The target is the divalent-cation tolerance protein CutA from Actinomycetes.

Target sequence: MTAENVVVTTTTDSEDAARSLAAGAIEARLGACAQVLGPVTSVYRWEGAVQTEPEWRVEIKTTARRSEELTAHLLEHHTYDTPEVITTPITGGSPAYLSWLAEETR

Starting antibody Fv, with VH and VL each numbered sequentially: VH: EVQLQQSGAELVRPGALVKLSCKASGFPLSRYRVHWVKQRPEQGLEWIGWINAGYGLIIYDPRFRGKASITADTSSNTAYLQLSSLTSEDAAVYYCATIHNSPSRLRFYWGQGTTLTVSA VL: DIQMTQSPSSLFASLGGKVTITCKASQDVINVLAWFQHKPGKGPRLLIHYADKLQPGIPSRFSGSGSGRDYSFSISNLEPEDIATYYCLQRYKGFTFGGGTKLEIK

Predicted structure:
Amino acid sequence: MTAENVVVTTTTDSEDAARSLAAGAIEARLGACAQVLGPVTSVYRWEGAVQTEPEWRVEIKTTARRSEELTAHLLEHHTYDTPEVITTPITGGSPAYLSWLAEETR
Amino acid sequence: EVQLQQSGAELVRPGALVKLSCKASGFPLSRYRVHWVKQRPEQGLEWIGWINAGYGLIIYDPRFRGKASITADTSSNTAYLQLSSLTSEDAAVYYCATIHNSPSRLRFYWGQGTTLTVSA
Amino acid sequence: DIQMTQSPSSLFASLGGKVTITCKASQDVINVLAWFQHKPGKGPRLLIHYADKLQPGIPSRFSGSGSGRDYSFSISNLEPEDIATYYCLQRYKGFTFGGGTKLEIK
């Protein structure tokens, strides 16, 4: 992966927990901007049965340089033992926004 | 079946060091946190810390830094709690626990506990 | 470090009665709070998570409520098997148990 900028995504089962993760990441300057989306419908298998439950998704824009530290931060502060924490490349964007993203995650 | 099997009771002298074990079955330690909890009758339950051996993170309650050392061996699927410089304050029942969660669902699995006695 | 103040430390109640136990956090724990029943010789048993979500198989006479820093746990229609020590646990930042409440039934 050669992308300079990335989105790190996680989910949790409480809007308050999602807001807390988003705020913590920005306060630590590990992300420039975070969105909390939800409720979303999560469909997954748990203990042999398919479950349908609401969750809140957190999307954090950051640089590839900070993404490993951001992932560790989310893992430490997450209420799940094995949370979704995934990284997706940003393949492009408006130059002013990407410049600001890099500045805020220095 | 998720199970946590703890080592047997220990009788140790003050100033000594002890290492307690917690063998997991039914899940890999590399995917789930193992917590350690101290229980004394007059002080209730106290969280010591947790380890996830998969991503290499160990978190301690500040009160147990310097006293406790948490490790894991993923090849034997066993977590360990080491307690150093033992005093009468360390005499307790020690539990390991694991928390398995999904959205809005939570399971706590506890070991049977290990009694630590510190001879005066 | 989040501190949990649990009240009262002990309770005496009558069969069929109702008791209420409280936990106050030193800071907002955003409902990431659980209640446990602990009997001698056994590991603790989870009753309630996320402040008010009853675990499967736990009787509805157990209930939880609260938000922010203030949480309550109640047992109605007390039965002899309810003799135990009860703990709250915050899991939001680190793990902190309340001091426990020993329940006796006369």

All structures and binding outcomes described here are computed predictions, not measurements.

## Candidate 1

VH S102P and R105N accompany VL I30S. Originally, VH Ser102 rests on target Tyr44 and Trp46, VH Arg105 bonds to target Gln51 and Glu53, and VL Ile30 touches target Asp16 and Ala17. Bearing these substitutions, the binder is predicted to bind far less strongly, so the starting sequence remains the working design. No reliable pose emerges to show which mutation is responsible.

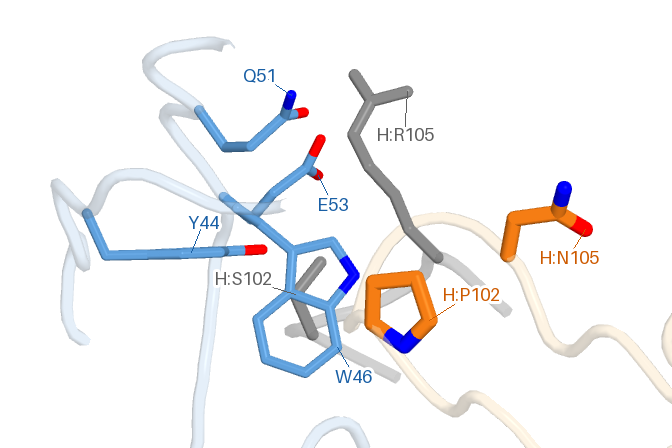
VH S102P and R105N beside target Tyr44, Trp46 and Glu53, with old side chains gray, new ones orange and target residues blue. Here and below, any dashes link polar atoms that lie close in one sampled model; a bond that most other predictions lack is treated as absent in the text.

## Candidate 2

VH H100M and N101E join VL V32I. VH His100 grazes target Trp46, VH Asn101 hydrogen-bonds to the target backbone at Thr79 and Asp81, and VL Val32 touches that threonine. Next to the working design, this variant is modelled to bind about equally well and is set aside. VH Glu101 loses the Thr79 bond and brings like charge near target Asp81, without an evident net penalty.

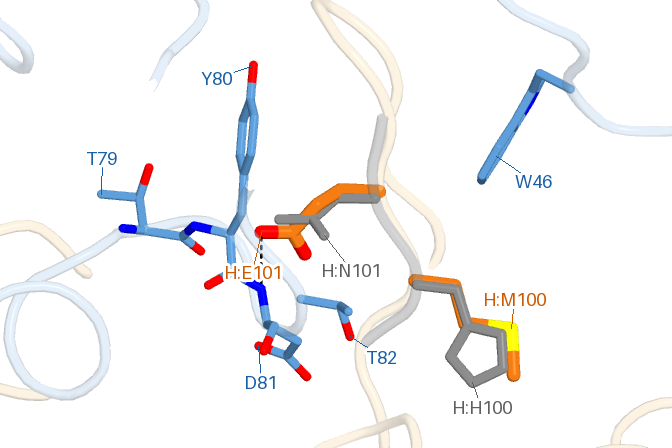
VH N101E and H100M near target Trp46, Thr79 and Asp81.

## Candidate 3

VH I99K and S104K come with VL V32L, which lies against target Thr79. VH Ile99 skims target Asp81, and the VH Ser104 backbone bonds to target Asp13. With these introduced, predicted affinity holds roughly steady, and the working design stays. VH Lys99 gains a salt bridge to target Asp81, but hydrogen bonds from VH positions 101 and 104 disappear, possibly cancelling the gain.

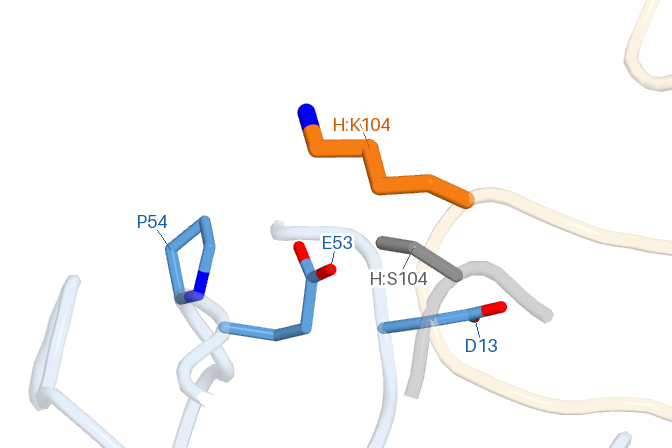
VH S104K near target Asp13, Glu53 and Pro54.

## Candidate 4

VH I59L, N101Y and Y109F alter, respectively, packing on target Glu76, bonds to the target backbone at Thr79 and Asp81, and a faint contact with target Glu47. The computed verdict is probably looser binding than the working design. The pose is uncertain, though tyrosine may be too bulky to replace asparagine against this loop.

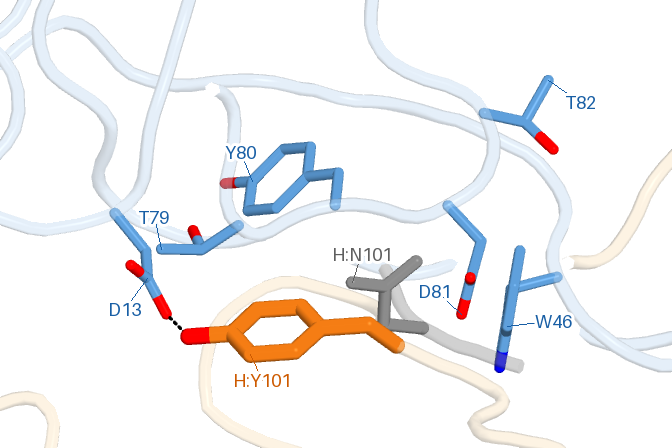
VH N101Y beside the target loop from Thr79 to Thr82.

## Candidate 5

VL Y50F and Y92D replace tyrosines that pack against and hydrogen-bond to target Asp13 and Ser20, respectively. The mutant is expected to bind less avidly than the working design. Losing both hydroxyls could explain this, but there is no dependable structure to consult.

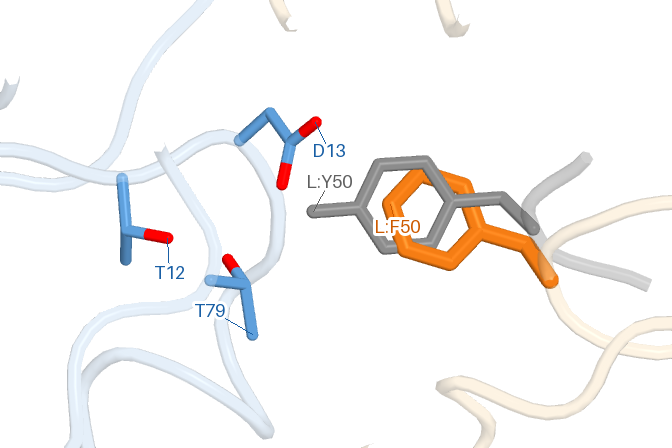
VL Y50F near target Thr12, Asp13 and Thr79.

## Candidate 6

VH S102N changes the serine on target Tyr44 and Trp46, and VL I30T the isoleucine on target Asp16 and Ala17. The predicted interaction suffers, and both are dropped. With the pose unresolved, poorer packing by polar groups is only a possible cause.

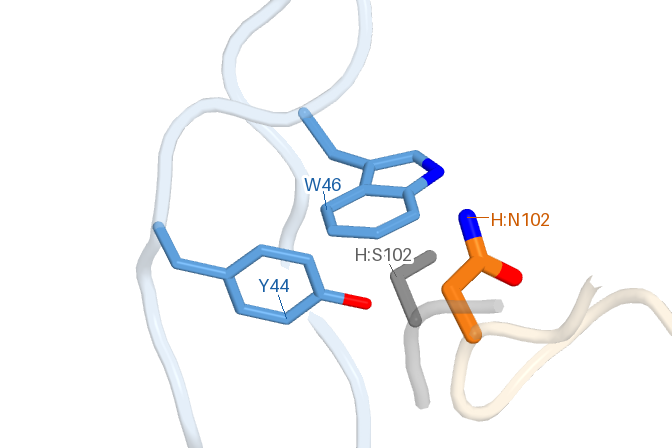
VH S102N beside target Tyr44 and Trp46.

## Candidate 7

VH Y55F, VH S104D and VL I30V change residues touching target Leu75, Asp13 and Asp16, respectively. With these substitutions, the binder is predicted to bind much less strongly than the working design. It cannot be placed reliably, but the added carboxylate may be repelled by target Asp13 and Glu53.

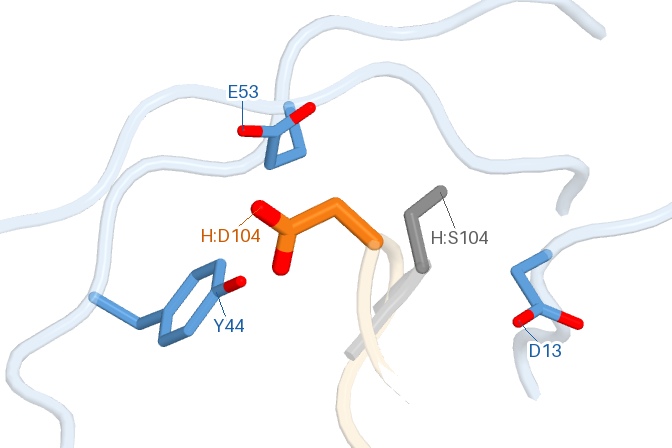
VH S104D near target Asp13, Tyr44 and Glu53.

## Candidate 8

The mutations are VH R33S, P103Y and R105N. The two arginines form salt bridges with target Asp81 and Glu53, while the proline lies on target Tyr44, Glu53 and Glu55. Compared with the working design, the variant is modelled to bind worse. No clear pose forms, and removing two salt bridges at once is a plausible cost.

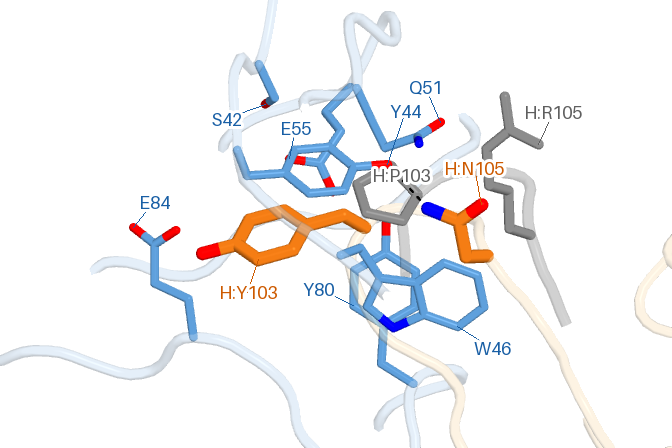
VH P103Y and R105N near target Tyr44, Trp46, Gln51 and Glu55.

## Candidate 9

VH L57F, VL V32S and VL Y92F replace side chains resting on target Glu76, Thr79 and Ser20, respectively. Once they are introduced, predicted affinity falls far below that of the working design. The geometry is uncertain, although phenylalanine cannot supply the tyrosine's hydroxyl bond to target Ser20.

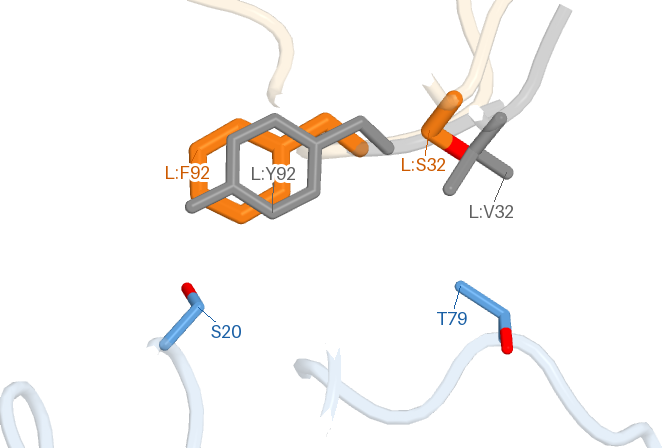
VL Y92F and V32S beside target Ser20 and Thr79.

## Candidate 10

This candidate carries VH R33H, I99P and R107H. VH Arg33 pairs with target Asp81 and bonds to the target backbone at Leu75 and His78. VH Ile99 grazes the same aspartate, and VH Arg107 pairs with target Glu47. The prediction is for much looser binding than the working design, with no trustworthy pose. Short, mostly neutral histidines probably cannot maintain the salt bridges, and proline may distort the loop.

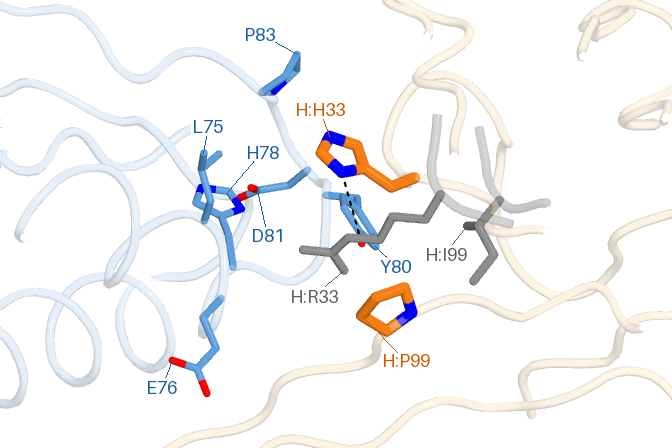
VH R33H and I99P near target Leu75, His78 and Asp81.

## Candidate 11

VH R31N changes a residue whose backbone bonds to target Thr82, and VH S102I the serine on target Tyr44 and Trp46. The mutant is expected to bind much as the working design does and is not kept. Both contacts persist, suggesting that neither needs the original side chain, although VH Asn101 loses its bond to target Asp81.

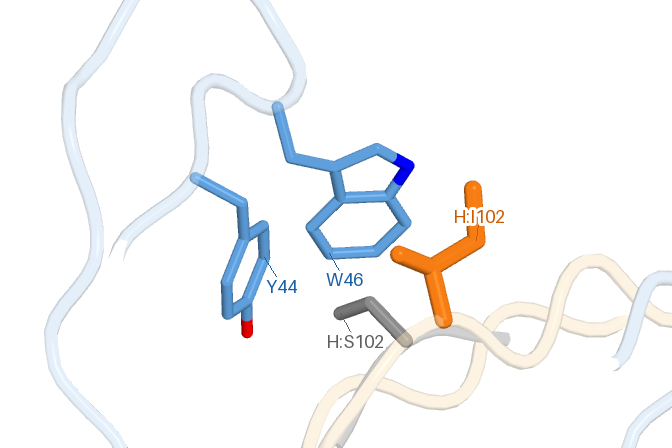
VH S102I beside target Tyr44 and Trp46.

## Candidate 12

VH N52L replaces an asparagine that scarcely reaches target Asp81, and VH R105N the arginine bonded to target Gln51 and Glu53. The predicted interaction benefits, and this becomes the working design.

VH Leu52 now packs against target Leu75, while VH Asn105 hydrogen-bonds to target Tyr44 and rests on Trp46. VH Tyr32, His35 and Trp50 gain contacts with target Thr82, Asp81 and Glu76, respectively, as some hydrogen bonds elsewhere lapse. Pairing leucine with leucine plausibly buries nonpolar surface, but neither mutation is tested alone.

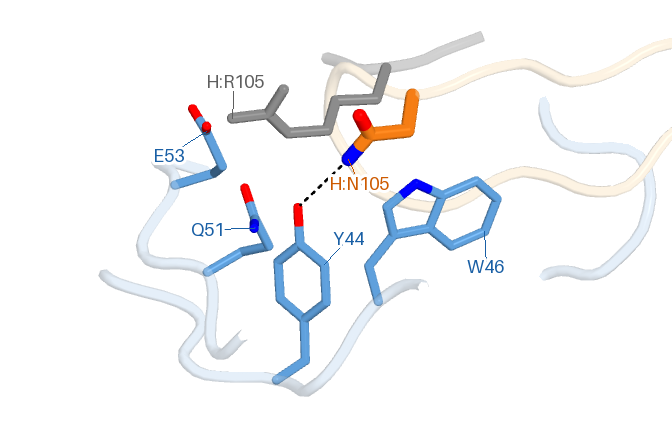
VH R105N among target Tyr44, Trp46, Gln51 and Glu53.

## Candidate 13

VH S104T accompanies VL Y50W and R91Y. VH Ser104 now bonds to target Glu53, VL Tyr50 brushes target Ser14, and VL Arg91 bonds to the target Thr79 backbone. Bearing these mutations, the binder is predicted to bind far less strongly than the working design. No pose is reliable, but larger rings and a lost positive charge may suit this acidic surface poorly.

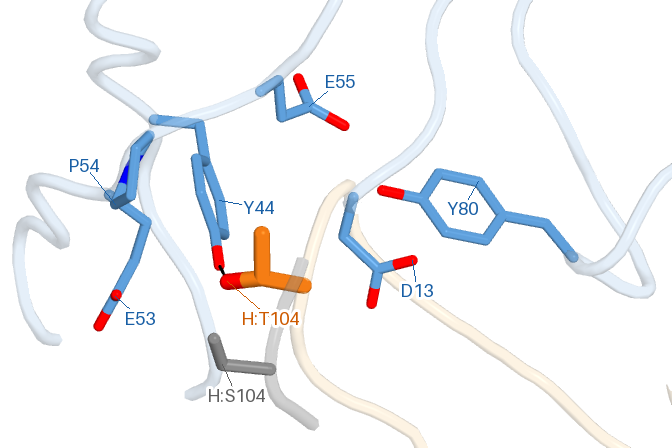
VH S104T near target Asp13, Tyr44 and Glu53.

## Candidate 14

VH H100F, VH S104R and VL V32I change residues that respectively graze target Trp46, bond to Glu53 and lie against Thr79. Next to the working design, the variant is modelled to bind better, and all three are carried forward.

VH Arg104 packs against target Asp13 and Glu53 and bonds to the Asp13 backbone, while VL Lys53 gains a salt bridge to target Glu53. The other two mutated positions change their contacts little. Arginine's reach and multiple hydrogen-bond donors may matter beyond its charge, since candidate 3, with lysine here, shows no gain. Accompanying mutations blur that comparison.

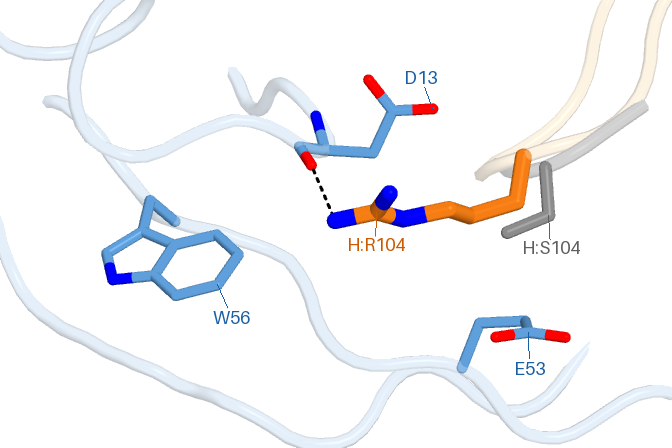
VH S104R near target Asp13, Glu53 and Trp56.

## Candidate 15

VH V34L alters a residue without lasting target contact, and VH N105R restores arginine where asparagine meets target Tyr44 and Trp46. With both introduced, computed affinity stays about level, and neither is retained. VH Arg105 recovers its salt bridge to target Glu53 as VL Lys53 loses its own, so one pairing may simply replace another.

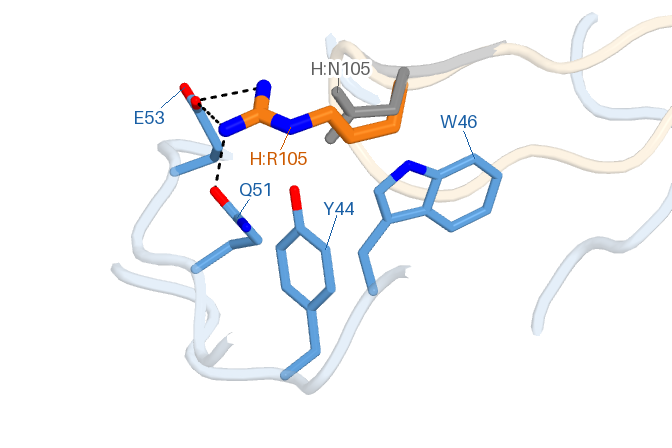
VH N105R among target Tyr44, Trp46, Gln51 and Glu53.

## Candidate 16

VH S102P, P103A and L106I all lie in CDR-H3. The serine rests on target Tyr44 and Trp46, the proline on target Tyr44, Glu53 and Glu55, and the leucine skims Trp46. The computed verdict is probably tighter binding, and this becomes the working design.

VH Pro102 sits on target Trp46 and VH Ala103 on target Tyr44. VH Phe100 settles against target Trp46 and Thr82, and VH Arg104 gains a bond to the target Pro54 backbone, though a few other contacts lapse. Shifting the proline may reshape the loop to fit the aromatic patch. S102P and R105N also occur in candidate 1, so their value appears to depend on context.

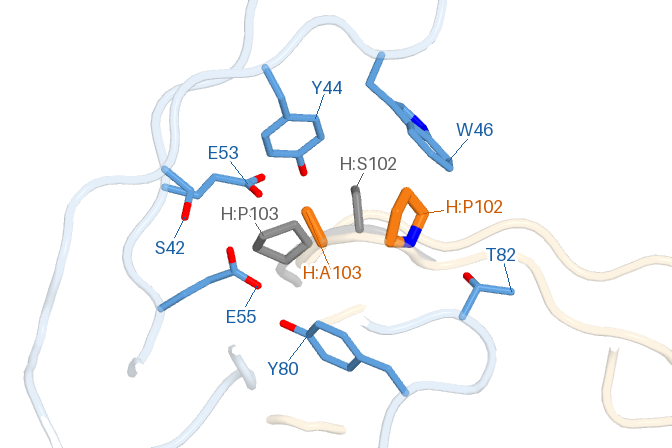
VH P103A and S102P near target Tyr44, Trp46, Glu53 and Glu55.

## Candidate 17

VL Y50K, Y92A and K93R replace tyrosines now bonded to target Asp13 and Asp16, and a lysine without stable contact. The mutant is expected to bind less avidly than the working design and is dropped. VL Lys50 finds no steady partner, and VL Ala92 only grazes target Thr79. Positive charge apparently cannot replace the tyrosines' packing and hydrogen bonds.

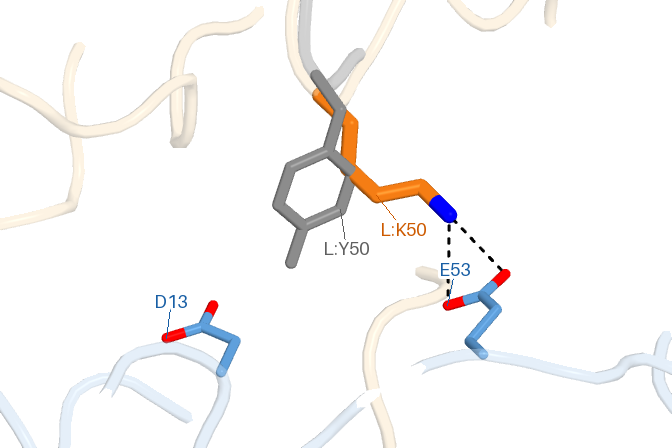
VL Y50K near target Asp13 and Glu53.

## What the target wants

The best design is candidate 16, predicted to bind far better than the start. It carries VH N52L, H100F, S102P, P103A, S104R, R105N and L106I, with VL V32I.

Final sequence: VH: EVQLQQSGAELVRPGALVKLSCKASGFPLSRYRVHWVKQRPEQGLEWIGWILAGYGLIIYDPRFRGKASITADTSSNTAYLQLSSLTSEDAAVYYCATIFNPARNIRFYWGQGTTLTVSA VL: DIQMTQSPSSLFASLGGKVTITCKASQDVINILAWFQHKPGKGPRLLIHYADKLQPGIPSRFSGSGSGRDYSFSISNLEPEDIATYYCLQRYKGFTFGGGTKLEIK

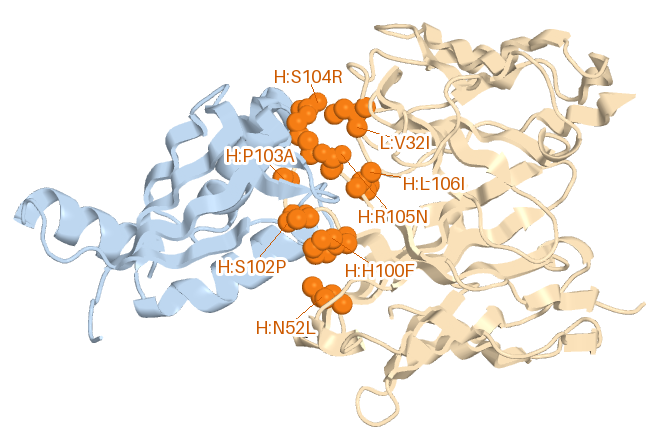
The final complex, with the target pale blue, the binder pale orange and side chains that differ from the start as orange spheres.

The predictions favor well-placed arginines against the target's acids: VH Arg33 at Asp81, VH Arg107 at Glu47, and VH Arg104 between Asp13 and Glu53. They favor nonpolar or aromatic side chains at VH 50, 52, 55, 57 and 59, against the target helix bearing Leu75 and Glu76. Target Tyr44 and Trp46 are best covered by VH Phe100, Pro102, Ala103 and Asn105 together. Hydrogen-bonding groups complete the interface, with VH Asn101 on the target loop around Asp81, and VL Tyr50 and Tyr92 on target Asp13 and Asp16.

The predictions disfavor combinations that remove VH Arg33 or those VL tyrosines, shrink VL Ile30, or put an acid at VH 104 or a bulky ring at VH 101. Because every candidate changes several residues, each single-position preference remains an inference.